Designing a nanobody against an ABM domain-containing protein

The nanobody covers a surface where helices lie beside a stretch of beta strand on its target, an ABM domain-containing protein from Gammaproteobacteria. Hydrophobic side chains share this surface with glutamines and charged residues. All structures and binding outcomes here come from computation, not measurement.

Target sequence: MFEQGLFITAELQVKPDIDLDTAIAAIHSFCEGMNSEKGCSMALPLQDRENPRRFIFWERYEDKAAFEHHFQAEHTQKFIQSGLTELVQAFETQLLTEQK

Starting nanobody: QVQLQESGGGLVQAGGSLRLSCAASGFTFDVYLYGWYRQAPGKEREFVAAITGGGVTVYADSVKGRFTISRDNAKNTVYLQMNSLKPEDTAVYYCAALLRNSGRIRRYWGQGTQVTVSS

This is the structural model for those sequences.
Amino acid sequence: MFEQGLFITAELQVKPDIDLDTAIAAIHSFCEGMNSEKGCSMALPLQDRENPRRFIFWERYEDKAAFEHHFQAEHTQKFIQSGLTELVQAFETQLLTEQK
Amino acid sequence: QVQLQESGGGLVQAGGSLRLSCAASGFTFDVYLYGWYRQAPGKEREFVAAITGGGVTVYADSVKGRFTISRDNAKNTVYLQMNSLKPEDTAVYYCAALLRNSGRIRRYWGQGTQVTVSS
């Protein structure tokens, strides 16, 4: 069970001309980098079972400042520069918790 | 409602310089990343440069040392200073922004501005 934080769900599409195994290796490396960020406690890449070029990322950051810092990280810069994927959409969310 | 408008493109001789501007308009929004991309005829769109909200810059290898991305937060504007231009830099240049709108993080694209570098 995670503590409350800023949860990101992101959908990425590997571009049609990109070798899928190359993209998968880059996605793993990117997620390893995210999991090493002090303010990031989860970065889990999920692959669509029917469309292998579609990926969902589940990410948890301590807060919005931690998420903004994520864009300064070298692994994030490398992933952006690679141009292997397109961002389809993403959502900033929080845990749905019951208070009783 | 989010709009990105590029300007500053044109015809320039090899070795010359151009400065592209991209003005973001709309309601208040959080911008995480601005970027520049380019597309030459018959080729895929390629990454050129990006700048984060914190001011960290990333460049494609083909433009490092020649191009500089910067931003002016007060004007919601991002710039691309292009120096030492080569014929290979000829393309339509697109501005992009990654920002939150109505609780969603989305990438928005401008309409593009033509840059033509003659030898």

Numbering runs sequentially along each chain, not by an antibody scheme. Target residues are labelled as such, and all others are the binder's. Each candidate is compared with the parent sequence, the best design at that point.

1. In CDR3, isoleucine goes in place of Arg104 and asparagine in place of Ile105. Arg104 rests on target Phe91, while Ile105 contacts target Phe67, Ala90 and Glu92 and pairs its backbone with that alanine. The candidate ranks far lower, and no reliable binding mode emerges. A polar amide probably suits the site around target Phe67 poorly, though either swap could be responsible.

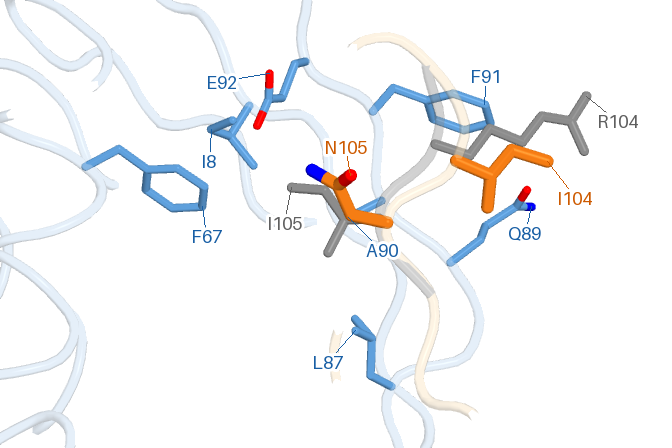
Asparagine in place of Ile105 and isoleucine in place of Arg104, overlaid on the parent's pose near target Phe67, Ala90 and Phe91, with old side chains gray, new ones orange and target residues blue. In every panel, a dashed line is a polar contact in that particular model; the text follows the consensus of the predictions, so the two can differ.

2. This candidate has isoleucine in place of Val58 in CDR2 and serine in place of Gly103 in CDR3. The valine contacts target Gln77 and Gln81, and the glycine grazes target Phe91 and Glu92. It is predicted to bind better and becomes the parent sequence. Ile58 also reaches target Ile80, and Ser103 forms a backbone hydrogen bond with target Glu92, although Thr52 leaves target Phe71. Fuller packing, longer strand pairing or both may explain the gain.

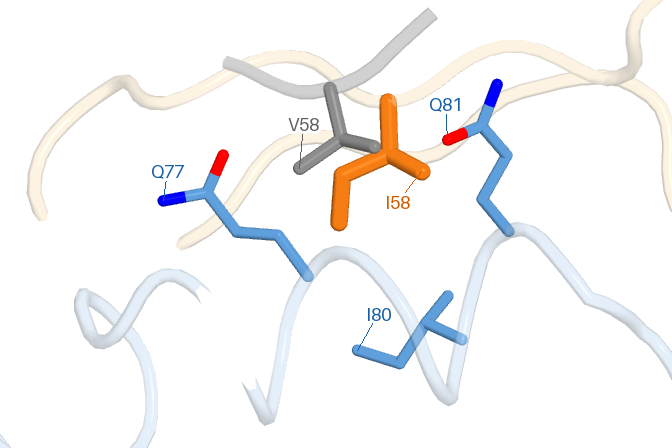
Isoleucine in place of Val58, with target Gln77, Ile80 and Gln81.

3. CDR2 receives lysine in place of Gly53 and leucine in place of Thr57, which only brush target Gln72 and Gln77, respectively. The predicted effect is positive, and both swaps carry forward. Lys53 forms a salt bridge with target Glu68, Leu57 has no lasting contact, and Leu33 loses target Ile80. The new charge pair is the likelier contributor.

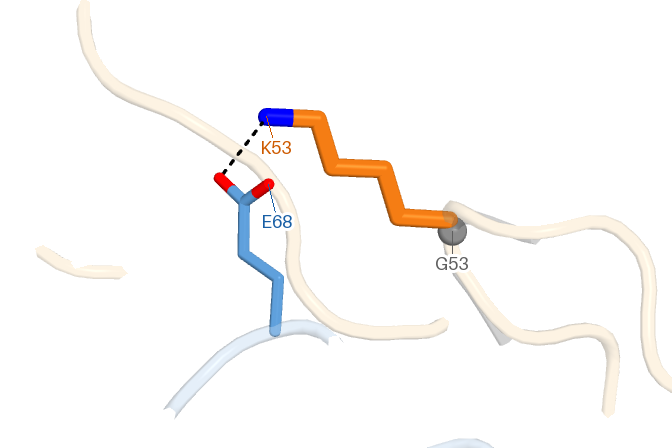
Lysine in place of Gly53, with target Glu68.

4. Next come glycine in place of Lys53, the partner of target Glu68, and alanine in place of Leu57, which has no steady partner. This candidate ranks lower. The salt bridge disappears and Val56 leaves target Gln77, though Leu33 and Leu98 gain packing. That supports a role for the lysine without isolating it.

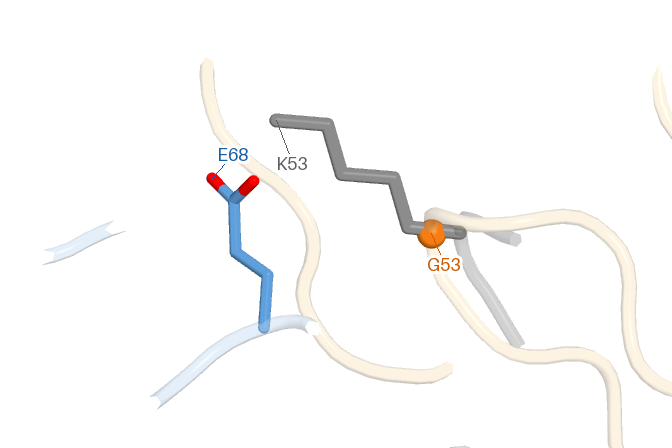
Glycine in place of Lys53, with target Glu68.

5. The swaps are threonine in place of Tyr32 in CDR1 and tyrosine in place of Arg106 in CDR3. Tyr32 hydrogen-bonds to target Lys64 and Glu92 and lies against target Phe67 and Phe71, while Arg106 skims target Gln89. Predicted binding is much weaker. Tyr106 settles against target Gln89, but Thr32 keeps only target Phe71. Threonine seems too short to span the aromatic and charged partners.

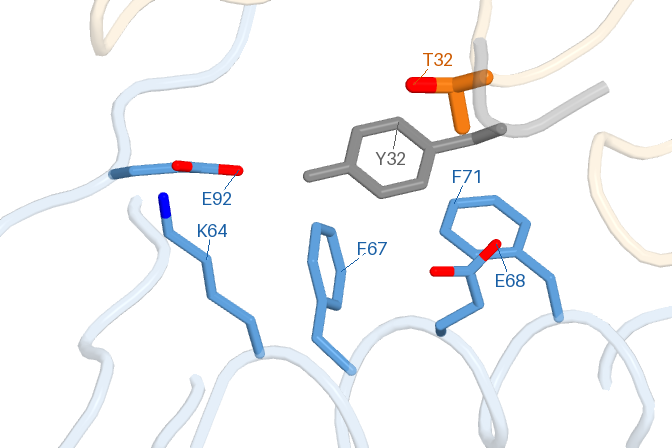
Threonine in place of Tyr32, with target Lys64, Phe67, Phe71 and Glu92.

6. The same positions take arginine in place of Tyr32 and leucine in place of Arg106, starting from the same contacts. The candidate is predicted to bind far worse. Its placement is too uncertain to assign contacts, but arginine lacks the aromatic ring and could be repelled by target Lys64.

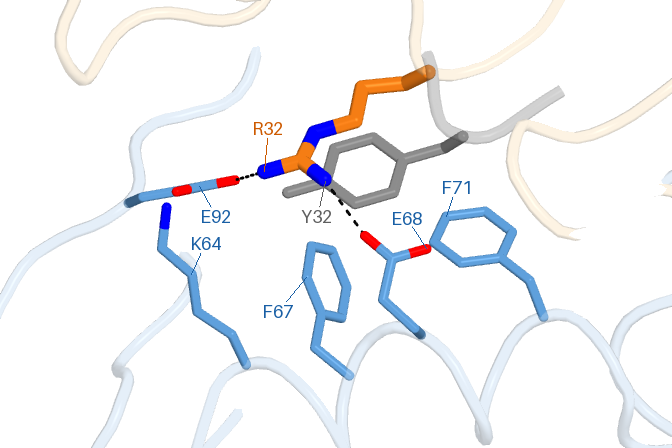
Arginine in place of Tyr32, with target Lys64, Phe67, Phe71 and Glu92.

7. Histidine in place of Tyr32, which links target Lys64 and Glu92, accompanies leucine in place of Val56, a CDR2 residue against target Gln72 and Gln77. The predicted effect is strongly negative, with no dependable model of the complex. Histidine is aromatic but may not reach as far as the tyrosine hydroxyl, and the bulkier leucine could also contribute.

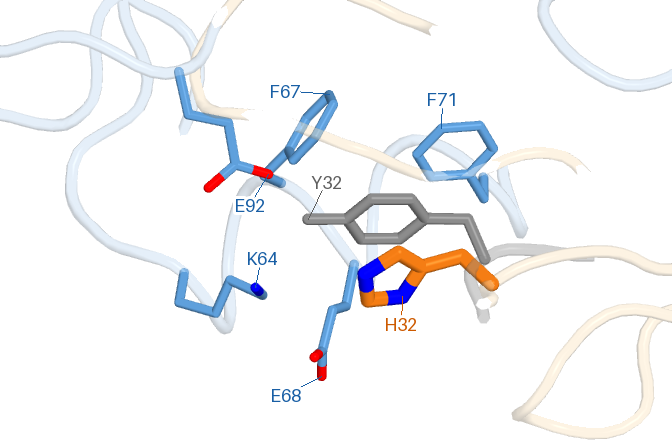
Histidine in place of Tyr32, overlaid on the parent's pose near target Lys64, Phe67, Phe71 and Glu92.

8. Here glutamine stands in place of Ile58 and aspartate in place of Arg104. The isoleucine contacts target Gln77 and Ile80, and the arginine hydrogen-bonds to target Gln89 while resting on target Phe91. The result ranks far lower and cannot be placed with confidence. Lost hydrophobic packing is a plausible cause, as is a negative charge near target Glu92.

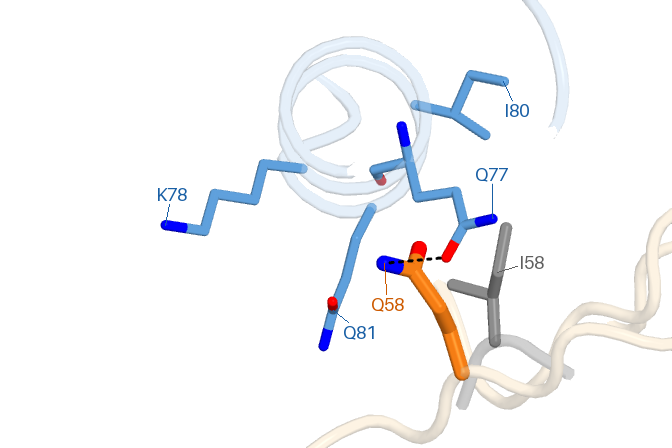
Glutamine in place of Ile58, with target Gln77, Ile80 and Gln81.

9. CDR3 takes methionine in place of Arg100 and glutamate in place of Arg107. Arg100 forms a salt bridge with target Glu92, close to the like charge of target Lys64, and Arg107 grazes target Leu87. The candidate is predicted to bind more weakly. Met100 still touches target Glu92 and Glu107 lies against target Leu87, but the salt bridge is gone. It may be worth more than relief from the nearby repulsion.

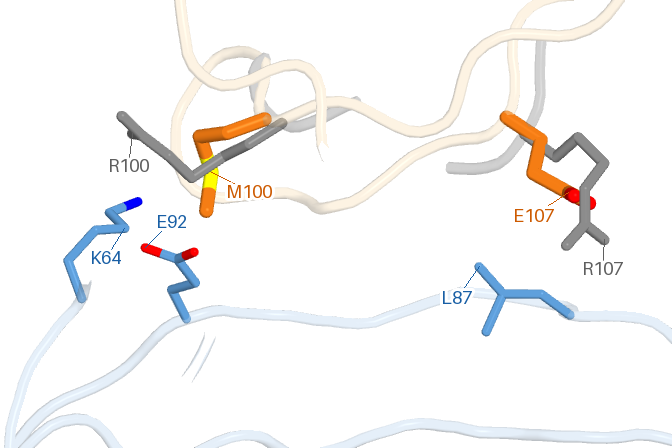
Methionine in place of Arg100 and glutamate in place of Arg107, with target Lys64, Leu87 and Glu92.

10. Threonine goes in place of Val56, which contacts target Gln72 and Gln77, and histidine in place of Ser103, whose backbone pairs with target Glu92. The predicted effect is negative. Thr56 hydrogen-bonds to target Gln72, and His103 keeps the backbone bond while adding target Phe91. These contacts do not explain the decline.

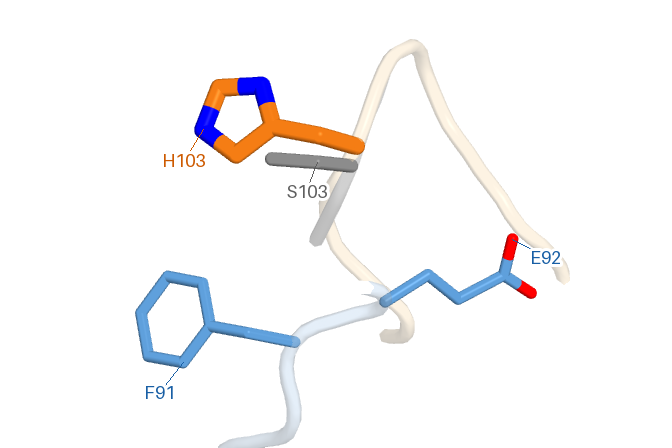
Histidine in place of Ser103, with target Phe91 and Glu92.

11. This candidate combines lysine in place of Tyr34, a CDR1 residue without steady target contact, and tyrosine in place of Arg107, which brushes target Leu87. It ranks higher and becomes the parent sequence. Tyr107 packs against that leucine, Tyr32 adds contact with target Glu68, and Lys34 stays unengaged. A ring against a hydrophobic side chain is a reasonable explanation, although Lys34 could act indirectly.

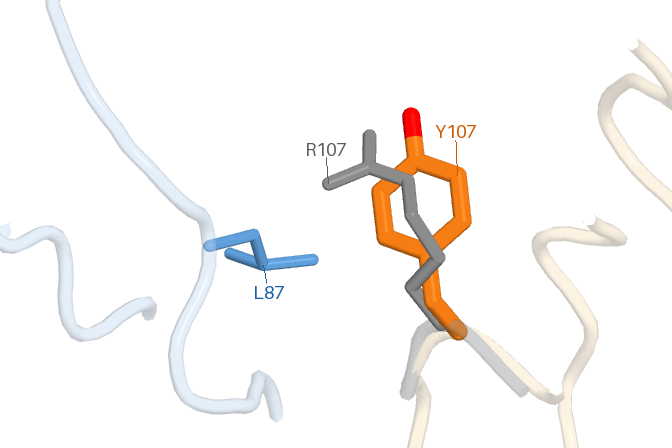
Tyrosine in place of Arg107, with target Leu87.

12. Tryptophan in place of Tyr32 comes with isoleucine in place of Tyr107. The first tyrosine hydrogen-bonds to target Lys64 and Glu92, and the second covers target Leu87. Binding is predicted to be far worse. Trp32 retains packing with target Phe67, Glu68 and Phe71 but makes neither hydrogen bond, and Ile107 hardly reaches the leucine. Aromatic bulk at position 32 appears insufficient, though both losses may count.

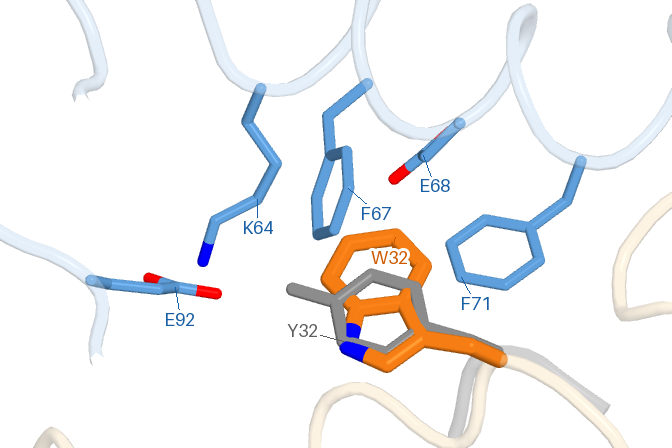
Tryptophan in place of Tyr32, with target Lys64, Phe67, Phe71 and Glu92.

13. CDR1 receives leucine in place of Thr28, glutamate in place of Phe29 and methionine in place of Leu33. Of these, only Leu33 has a steady partner, target Phe71. The ranking is essentially unchanged, so the parent sequence stays. Met33 adds target Ile80 while the other two remain unengaged, which suggests that extra contact need not bring a gain.

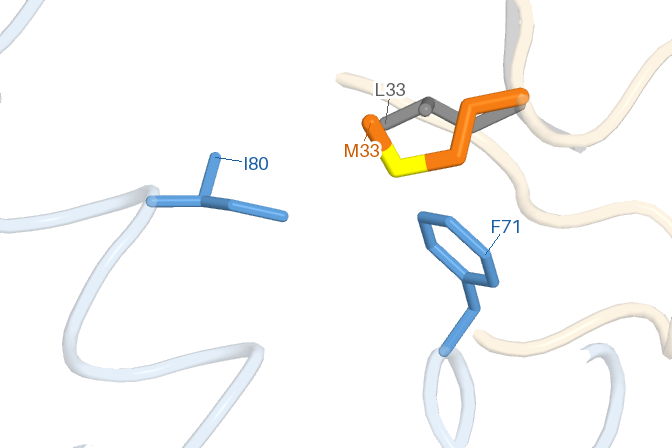
Methionine in place of Leu33, with target Phe71 and Ile80.

14. The swaps are asparagine in place of Tyr32 and lysine in place of Arg100, which hold target Glu92 by a hydrogen bond and a salt bridge, respectively. This candidate ranks much lower and has no trustworthy pose. Since lysine preserves the charge, suspicion falls mainly on the short, ringless asparagine.

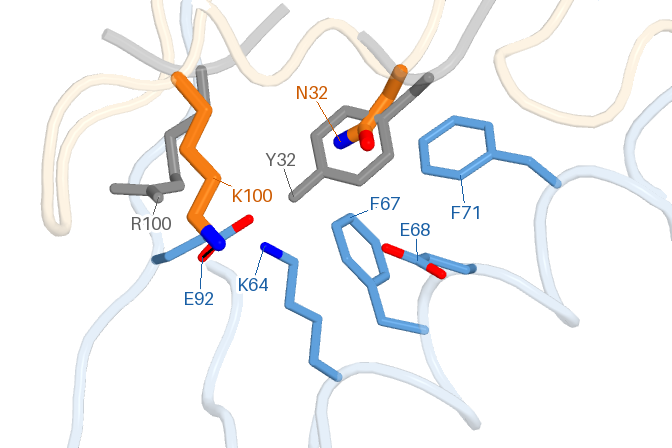
Asparagine in place of Tyr32 and lysine in place of Arg100, with target Lys64, Phe67, Phe71 and Glu92.

15. Asparagine goes in place of Ile58, which contacts target Gln77, Ile80 and Gln81, and leucine in place of Ile105, which contacts target Phe67, Ala90 and Glu92. Weaker binding is predicted. Asn58 hydrogen-bonds to target Gln77 but gives up its other partners, Leu105 loses target Glu92, and Arg104 loses its bond to target Gln89. The new hydrogen bonding apparently does not repay these losses.

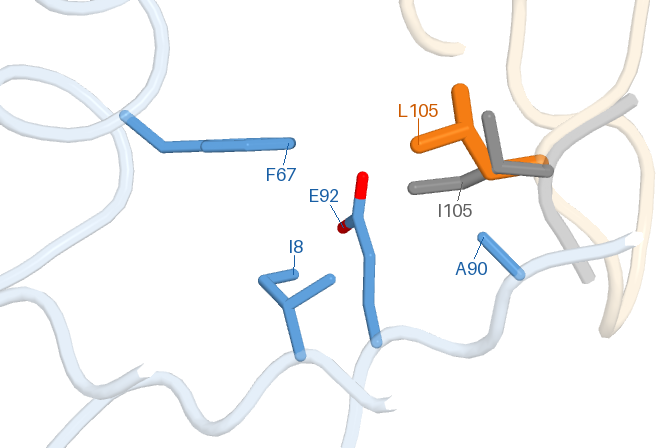
Leucine in place of Ile105, with target Phe67, Ala90 and Glu92.

16. This candidate has glutamate in place of Phe29, valine in place of Thr52 in CDR2 and glycine in place of Ser102 in CDR3. Only Thr52 steadily touches the target, at Phe71. It is predicted to bind more tightly, and all three swaps carry forward. Val52 contacts target Phe71 and Gln72, Lys53 gains a backbone hydrogen bond to the latter, and Leu33 loses the former. Valine may suit the aromatic neighbour better, though Glu29 and Gly102 could influence loop shape without touching the target.

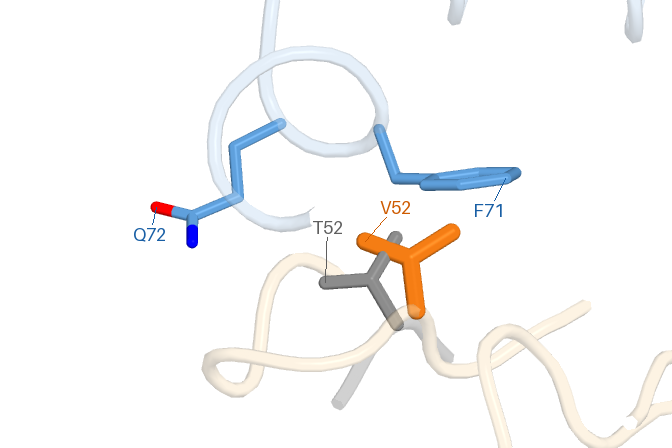
Valine in place of Thr52, with target Phe71 and Gln72.

17. Each CDR gets a swap: serine in place of Asp30, lysine in place of Tyr59 and asparagine in place of Leu98. Asp30 forms a salt bridge with target Lys64, Tyr59 has a backbone hydrogen bond to target Gln81, and Leu98 contacts target Phe71 and Leu87. The predicted effect is strongly negative, leaving no convincing pose. Removing a charge pair and making a hydrophobic contact polar could both be costly.

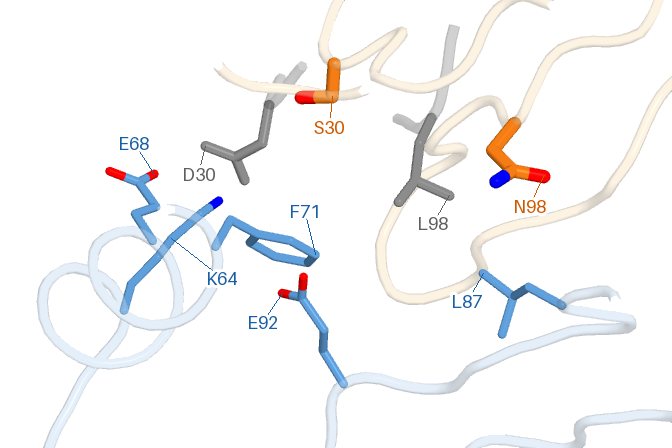
Serine in place of Asp30 and asparagine in place of Leu98, with target Lys64, Phe71 and Leu87.

18. CDR2 takes tyrosine in place of Gly54, which skims target Gln72, and serine in place of Val56, which rests on target Gln72 and Gln77. The candidate ranks lower. Tyr54 hydrogen-bonds to target Glu68 and contacts target His69 and Gln72. Ser56 also bonds to that glutamine, but the valine's packing and the Lys53 backbone bond vanish, perhaps outweighing the additions.

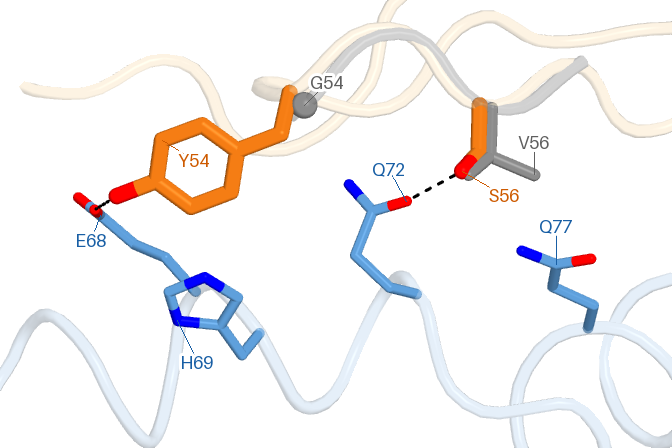
Tyrosine in place of Gly54 and serine in place of Val56, with target Glu68, His69, Gln72 and Gln77.

19. Phenylalanine in place of Val52 joins asparagine in place of Ser103 and alanine in place of Arg104. Val52 contacts target Phe71 and Gln72, Ser103 pairs with target Glu92, and Arg104 engages target Gln89 and Phe91. The result is predicted to bind far worse. Phe52 trades target Gln72 for target Gln77 and Ile80, Asn103 keeps the backbone pairing, and Ala104 loses the bond to target Gln89. Asp30 and Lys53 also lose interactions, so the larger ring may displace nearby loops.

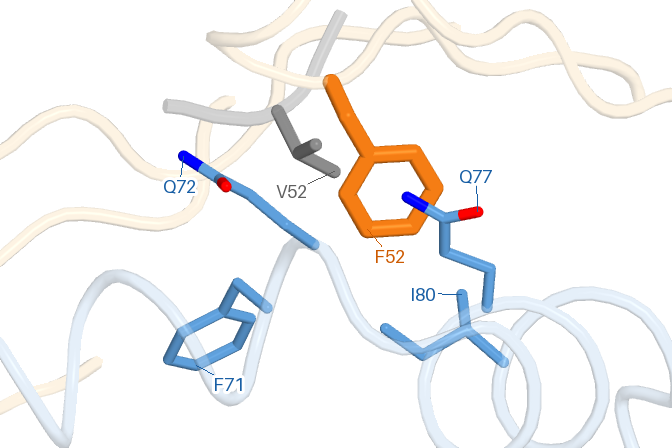
Phenylalanine in place of Val52, with target Phe71, Gln72, Gln77 and Ile80.

The best design overall is candidate 16, which ranks far higher than the start and has a confidently predicted interface. It carries Glu29, Lys34, Val52, Lys53, Leu57, Ile58, Gly102, Ser103 and Tyr107.

Final nanobody: QVQLQESGGGLVQAGGSLRLSCAASGFTEDVYLKGWYRQAPGKEREFVAAIVKGGVLIYADSVKGRFTISRDNAKNTVYLQMNSLKPEDTAVYYCAALLRNGSRIRYYWGQGTQVTVSS

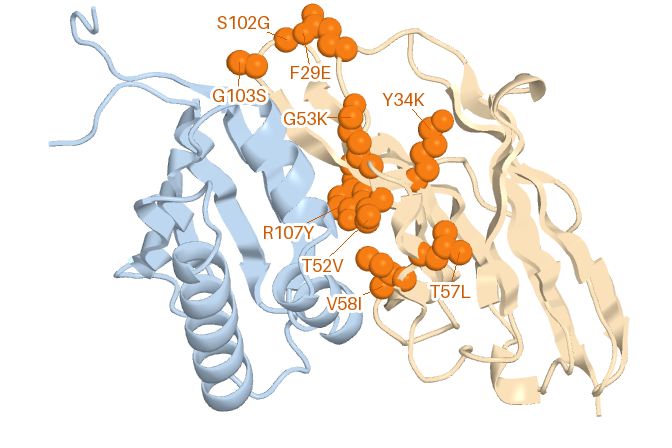
The whole final complex, with the target pale blue, the binder pale orange and side chains that differ from the start as orange spheres.

Because every candidate combines swaps, the preferences of single positions are inferences. On the target's helices, the predictions favor tyrosine at binder position 32, with its ring against target Phe67 and Phe71 and hydrogen bonds to target Lys64 and Glu92. They also favor aliphatic packing from Val52, Val56, Ile58 and Leu98, with framework Phe47 covering target Ile80 and Gln81. Complementary charges complete this patch: Asp30 for target Lys64, Lys53 for target Glu68 and Arg100 for target Glu92.

Along the strand, the predictions favor backbone pairing through Ser103 and Ile105, arginine at 104 beside target Gln89 and Phe91, and tyrosine at 107 against target Leu87. They argue against replacing Tyr32 or Arg104, removing the salt bridges, or making the aliphatic positions polar, even when doing so adds a hydrogen bond.